Client: The target is a creatinase N-terminal domain-containing protein from unclassified Acidobacteriota: MELTEAHLRRLQSLLAAGFAPISFPLFPAQAAVEKYGFAALLQPVEAGRFQLAAQPGFLIEGNLAVLVEQGGEQWFVWKSRRVRATPKLLADLGRFREELERALEIAGIV

The starting nanobody, numbered sequentially along its chain, is: DVQLQASGGGSVQAGGSLRLSCVASQNVSSFHFVGWYRQVPGSQRERVALIWRGITYYAGSVEGRFTISRDNAKNSIYLQMNNLKPEDSAVYYCRASSRSLYWGQGTQVTVSS

Modelled complex:
Amino acid sequence: MELTEAHLRRLQSLLAAGFAPISFPLFPAQAAVEKYGFAALLQPVEAGRFQLAAQPGFLIEGNLAVLVEQGGEQWFVWKSRRVRATPKLLADLGRFREELERALEIAGIV
Amino acid sequence: DVQLQASGGGSVQAGGSLRLSCVASQNVSSFHFVGWYRQVPGSQRERVALIWRGITYYAGSVEGRFTISRDNAKNSIYLQMNNLKPEDSAVYYCRASSRSLYWGQGTQVTVSS
């Protein structure tokens, strides 16, 4: 899907909100942004909007580690590496999501 | 690995112009975004200008005076800086991203009143 002017305006809002572009070669069609050590892949959809292509993840050496629950604990996992999702990291993830949704004008249910 | 070589810095009087260049060791058309940042000692790097997926971003302090551009044939990224002010004095860095994030070495810009 080619990006419309409305899509570009939302990407501009992300930059203005302090998000930084990041690239994942396996997802060349999705714009991706990072902030606070977290990243998200954005899929363009109708009406100049974006949706999340996957859950936002923590960056481990520049790779997207996704949140997984195992044995009642939560971890950010990428291949054989993992980082425990401490209360601070989960709070930072929440801040990342809230700011991302605001900049993209996504109506999220909290 | 990608190498970025920044050049074009120097000293200039206020109101003058400089053109910064950044030459990449590989095809710049493969980069998902390219940009220029600057840093004054003791401060964090400030985003100056960016090209990302068809949009161009400028920091408010430089909008209308600076122009970022890309020349795919020369594997180069440029920052044209016009009407320079003493507060533009900083070390300028180019940045690019493809599979990984790359920084160029900095080039000093000094603007005297």

Consultant: All structures and binding effects here are computed, not measured.

Client: What does S98I/R99H do in the binder's CDR3?

Consultant: Predicted affinity holds about level, so the starting design remains the incumbent. Position 98 only grazes target S23 with either side chain. H99 keeps the arginine's contact with target P25 and adds P28, while binder R53 loses its hydrogen bond to the P28 backbone. The gain and loss may offset each other.

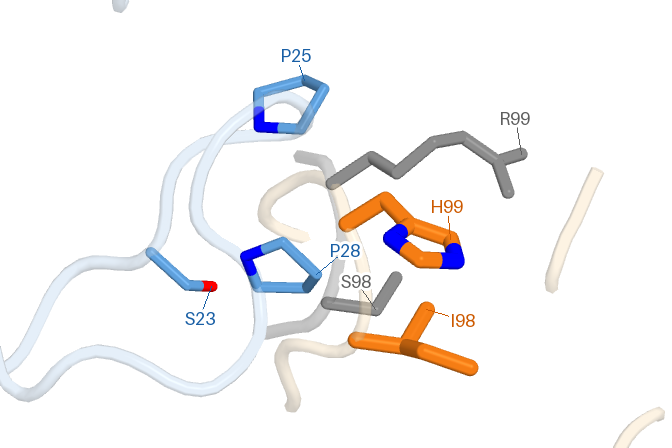
S98I/R99H near target S23, P25 and P28, with old side chains gray, new ones orange and target residues blue. Here and below, any dashes link polar atoms that lie close in one sampled model; some don't hold up in repeat predictions, and the text doesn't count them.

Client: And H32E, in CDR1?

Consultant: Predicted affinity rises, and this becomes the incumbent. The histidine rests against S23 in a target loop, whereas the glutamate hydrogen-bonds to it. A carboxylate is a good acceptor for a serine's hydrogen bonds, which plausibly explains the gain. Next door, binder F33 also picks up contact with target I22.

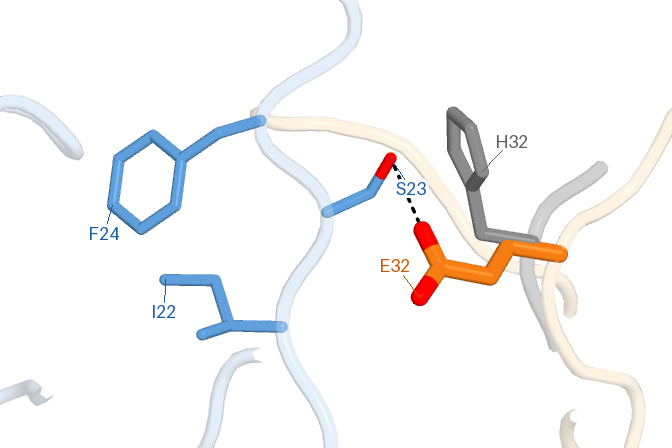
H32E with target I22, S23 and F24.

Client: How does L50M/I55N fare in CDR2?

Consultant: Predicted affinity falls sharply, and no reliable binding arrangement emerges. In the incumbent, L50 lies against target L15 and P21, and I55 against the helix bearing L8, L11, Q12 and L15. A more flexible methionine or a polar asparagine could suit this largely hydrophobic surface poorly, but their effects can't be separated.

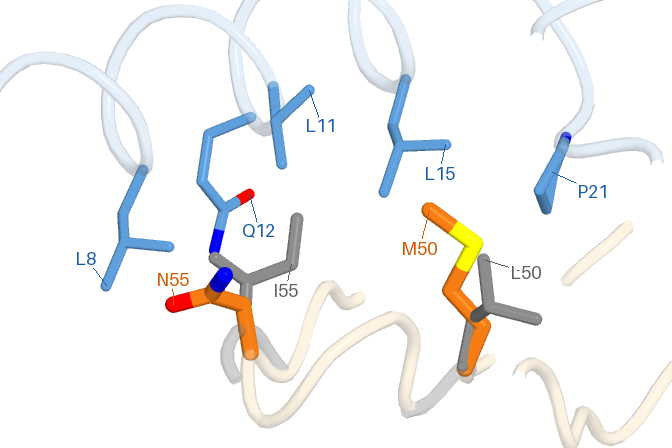
L50M/I55N overlaid on the earlier pose, with target L8, L11, Q12, L15 and P21.

Client: What about F33L, back in CDR1?

Consultant: It brings a large fall in predicted affinity, leaving the binder without a dependable pose. F33 sits against target P21 and I22. Aromatic faces stack well on proline rings, and leucine, though still hydrophobic, probably can't supply that broad, flat surface.

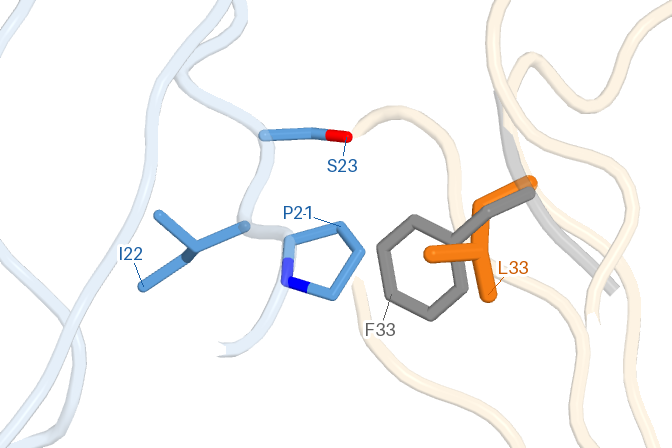
F33L beside target P21, I22 and S23.

Client: And F33Y at the same position?

Consultant: Predicted affinity falls, though less severely. The tyrosine ring still meets target P21 but loses I22. Its added hydroxyl may be awkward to accommodate against this loop. The H32E design stays the incumbent.

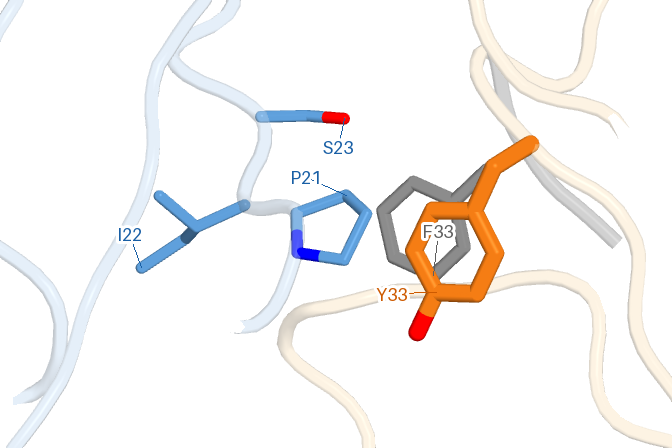
F33Y beside target P21, I22 and S23.

Client: What comes of I55G/T56S in CDR2?

Consultant: Predicted affinity rises, and both changes join H32E in the incumbent. I55 touches target L8, L11, Q12 and L15, while G55 just brushes L8. T56's faint contact with Q12 disappears with serine. Meanwhile binder Y57 gains L11 and Q12, although framework R47 lets go of target L15. Less bulk may let the tyrosine settle against the helix, but neither change can take the credit alone.

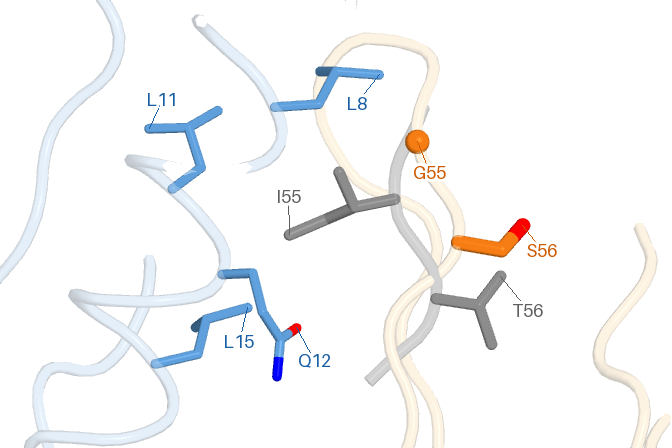
I55G/T56S with target L8, L11, Q12 and L15.

Client: Where does R53K/G54M, in the same loop, lead?

Consultant: To a steep fall in predicted affinity, with no trustworthy pose. R53 lies along target L3, L11 and A31 and hydrogen-bonds to the backbone of P28 and Q30. G54 only skims L8. Lysine might not reproduce those bonds, and methionine might crowd the helix.

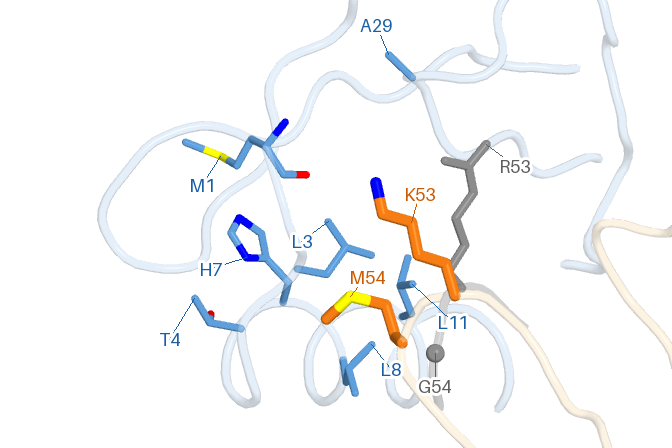
R53K/G54M overlaid on the earlier pose, with target residues including L3, L8, L11 and A29.

Client: What does F33Y do on this incumbent?

Consultant: Here predicted affinity falls a long way. Y33 keeps target P21 and I22 and adds hydrogen bonds to S23, including its backbone, but the binder shifts. Its framework finds new contacts, such as Y37 with target E34, while E32 loses its close fit against S23, W52 loses V33 and R53 loses L3. The new bonds apparently don't repay what the movement costs.

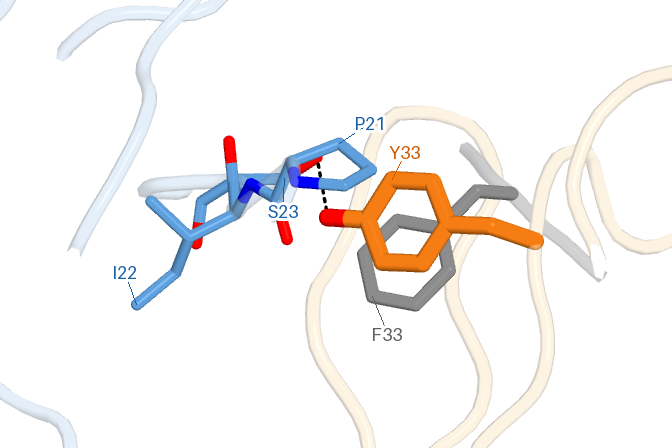
F33Y with target P21, I22 and S23.

Client: How about W52F/R53Y in CDR2?

Consultant: Predicted affinity falls heavily, and the complex can't be modelled with confidence. W52 spans target L11, L15, P21 and V33, linking helix, loop and strand. Phenylalanine would cover less of that hydrophobic patch, and tyrosine is unlikely to copy R53's bonds to the target backbone. Either could be responsible.

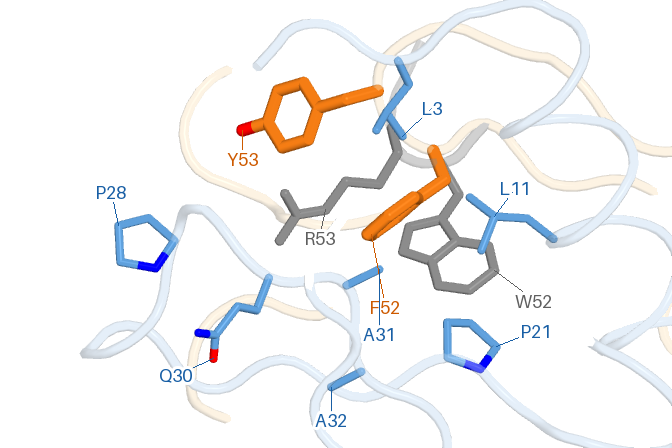
W52F/R53Y overlaid on the earlier pose, with target residues including L11, P21, P28 and Q30.

Client: And R53G/Y58F?

Consultant: The fall in predicted affinity is large, with no convincing pose. Glycine removes the whole side chain that reaches target L3, L11, A31 and the P28 and Q30 backbone. Y58, also in CDR2, makes only glancing contact with target Q12, so losing the arginine is the likelier cause, though this round doesn't isolate it.

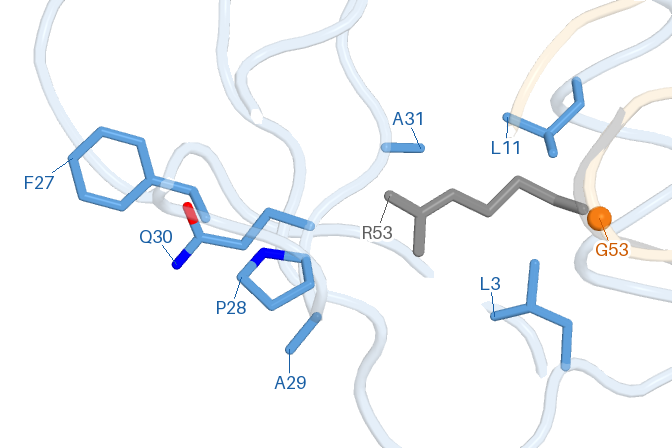
R53G overlaid on the earlier pose, with target residues including L3, L11, P28, Q30 and A31.

Client: What happens with E32F/F33D in CDR1?

Consultant: Predicted affinity falls drastically, and the binder's placement becomes uncertain. Phenylalanine can't make E32's hydrogen bond to target S23, and aspartate puts a charge where F33 meets nonpolar P21 and I22. The loop still carries an acid and a ring, but each presumably faces an unsuitable partner.

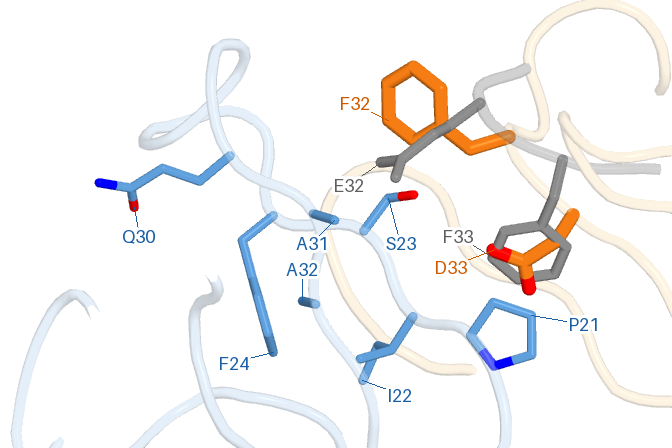
E32F/F33D with target residues including P21, I22, S23 and F24.

Client: What about R53G/R99K?

Consultant: No reliable pose emerges, and predicted affinity falls sharply. Besides removing R53's reach toward target P28 and Q30, this alters CDR3's R99, which in the incumbent hydrogen-bonds to the backbone of target S23 and G62. Lysine may bridge those less well, but with R53 gone too, its own effect is unknown.

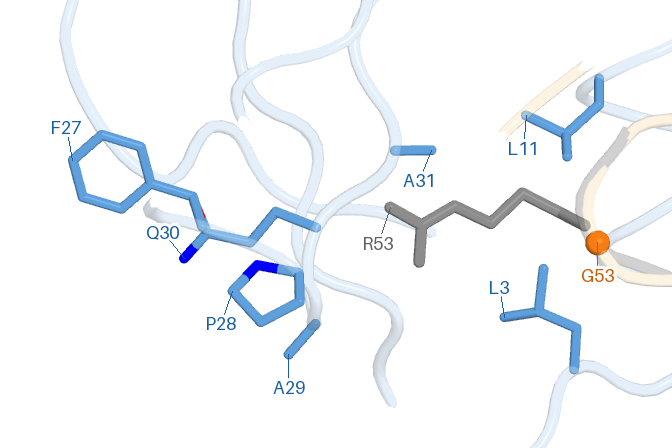
R53G overlaid on the earlier pose, with target residues including P28, A29, Q30 and A31.

Client: And R53K by itself?

Consultant: Even alone, it makes predicted affinity fall steeply. K53 keeps target L3, A31 and the bond to P28's backbone, but loses L11 and the bond to Q30. Binder R47 and S98 gain contacts with target L15 and I22, respectively, without making up for it. Positive charge evidently isn't enough: the site seems to need arginine's reach and its broad, hydrogen-donating guanidinium group.

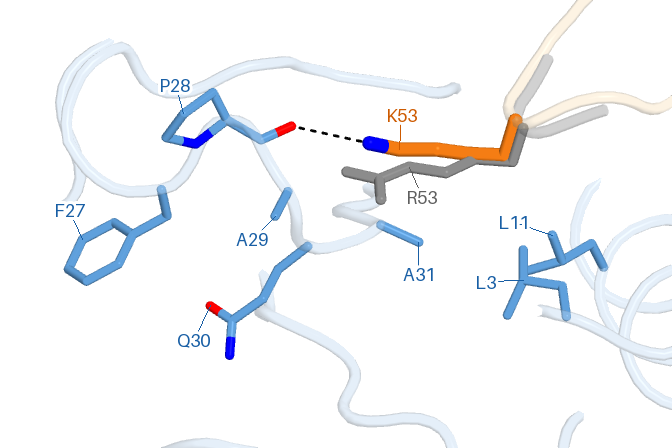
R53K with target residues including L3, L11, P28, Q30 and A31.

Client: How does L50I/G54D turn out in CDR2?

Consultant: Predicted affinity falls far below the incumbent's, and the pose is unresolved. Isoleucine branches closer to the backbone than leucine and may fit differently against target L15 and P21. Aspartate adds bulk and charge where G54 skims target L8. The contacts don't reveal which matters more.

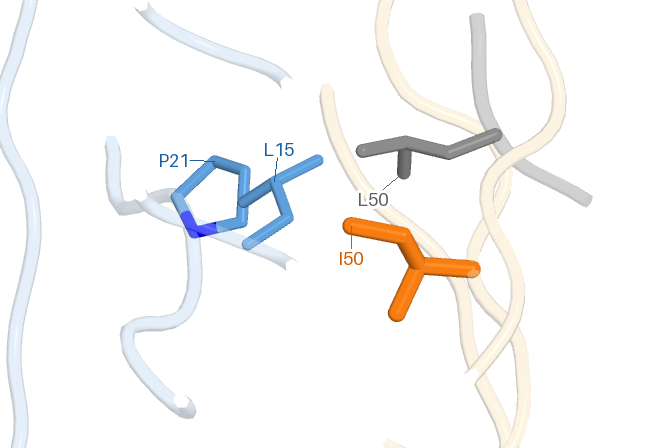
L50I beside target L15 and P21.

Client: What is the effect of G55V/Y57F?

Consultant: A large fall in predicted affinity. Locally, little looks amiss: V55 sits more firmly against target L8 than glycine does, and F57 retains the tyrosine's contacts with L11, Q12 and L15. Binder R95 even gains a salt bridge to target E34. However, R53 loses L3 and L11, so the pair may disturb how CDR2 sits against the target.

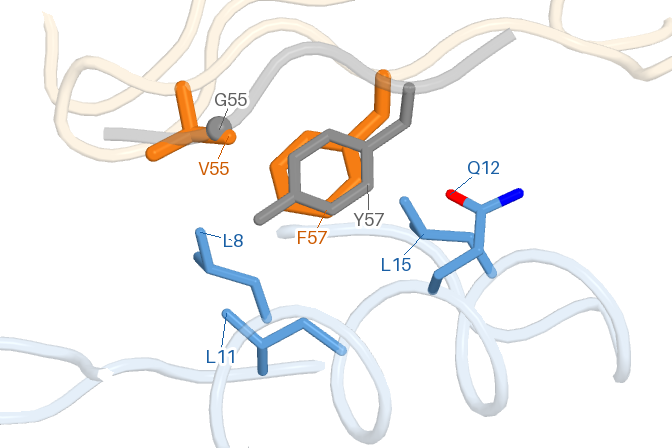
G55V/Y57F with target L8, L11, Q12 and L15.

Client: And G55T alone?

Consultant: Predicted affinity falls substantially. T55 has no lasting target contact, even with L8, and the binder moves. Framework Y37, Q44 and R47 gain hydrogen bonds, while E32 loses its close fit against target S23, F33 loses I22 and W52 loses V33. Glycine may give this loop room or flexibility that a branched side chain denies it.

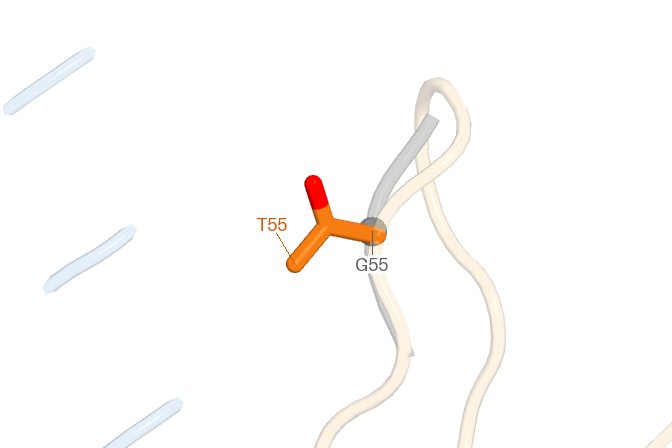
G55T, with the old binder overlaid on the new pose and no target residue near enough to draw.

Client: What does F33Y/R99E give?

Consultant: A steep fall in predicted affinity. Y33 keeps target P21 but not I22. E99 only brushes S23 and P25, losing the arginine's bonds to the S23 and G62 backbone, as expected when an acceptor replaces a donor. The binder shifts, and E32 loses its bond to S23. Since F33Y alone is already costly, R99E's share is unclear.

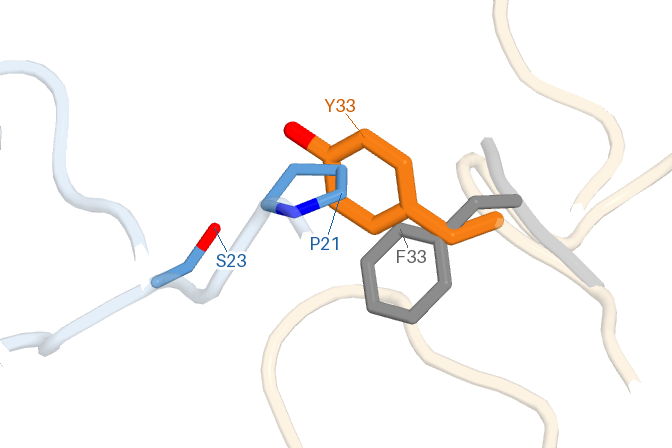
F33Y near target P21 and S23, with the old binder overlaid on the new pose.

Client: How does Y57L fare in CDR2?

Consultant: Predicted affinity falls markedly, with no dependable pose. Y57 lies across L11, Q12 and L15 of the target helix. Leucine keeps the hydrophobic character but probably covers too little of that surface.

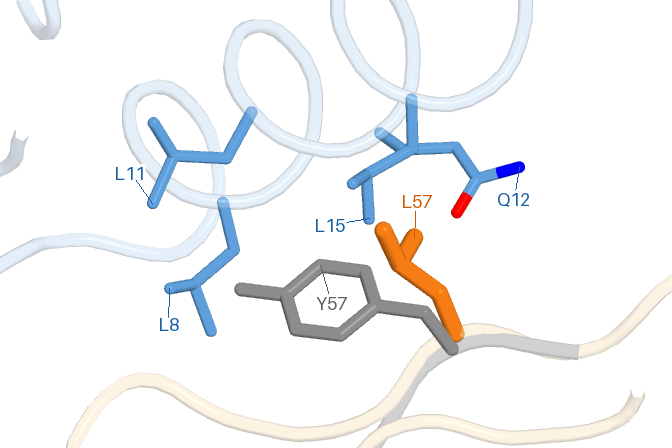
Y57L overlaid on the earlier pose, with target L8, L11, Q12 and L15.

Client: And Y57H?

Consultant: Again predicted affinity falls a long way, and the binder can't be placed reliably. Histidine offers a ring, but a smaller, more polar one, which likely matches target L11 and L15 less well than tyrosine does.

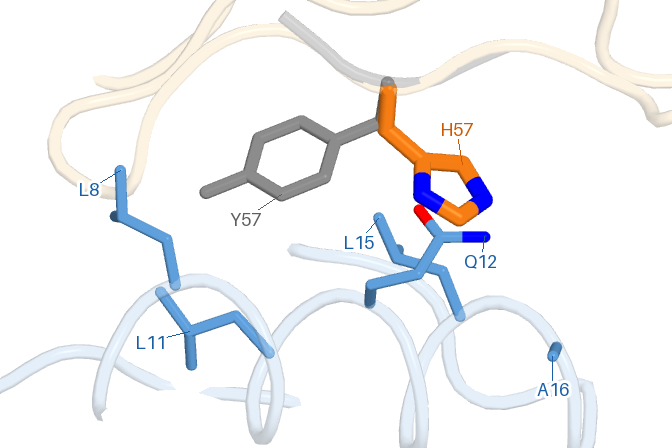
Y57H overlaid on the earlier pose, with target L8, L11, Q12, L15 and A16.

Client: Which design comes out best overall?

Consultant: H32E/I55G/T56S, with predicted affinity far above the start and a confidently modelled interface. Its sequence is: DVQLQASGGGSVQAGGSLRLSCVASQNVSSFEFVGWYRQVPGSQRERVALIWRGGSYYAGSVEGRFTISRDNAKNSIYLQMNNLKPEDSAVYYCRASSRSLYWGQGTQVTVSS

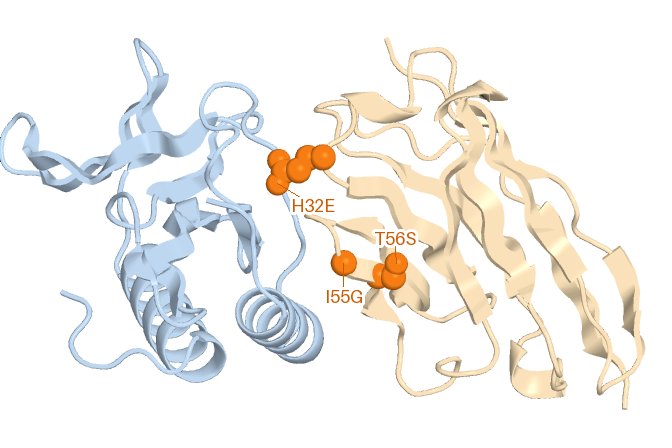
The final complex, with the target pale blue, the binder pale orange and side chains that differ from the start as orange spheres.

Client: So what does this target want from a binder?

Consultant: The predictions favor hydrophobic cover over target L11, L15, P21, I22 and V33, supplied by binder F33, L50, W52 and Y57. Phenylalanine at 33 beats both leucine and tyrosine, and a large aromatic ring seems to suit 57. L50 and W52 look worth keeping, though they change only in paired rounds.

Around that patch, the predictions favor an acceptor, E32, for target S23, and arginines for the exposed backbone: R53 at P28 and Q30 and, less certainly, R99 at S23 and G62. Framework R47 also bonds to the backbone of target F19, but is never varied. Glycine is favored at 55, alongside S56.

What the predictions argue against is replacing R53, even with lysine, shrinking the rings at 33 or 57, restoring bulk at 55, and gaining hydrogen bonds at the price of shifting the binder away from its existing contacts.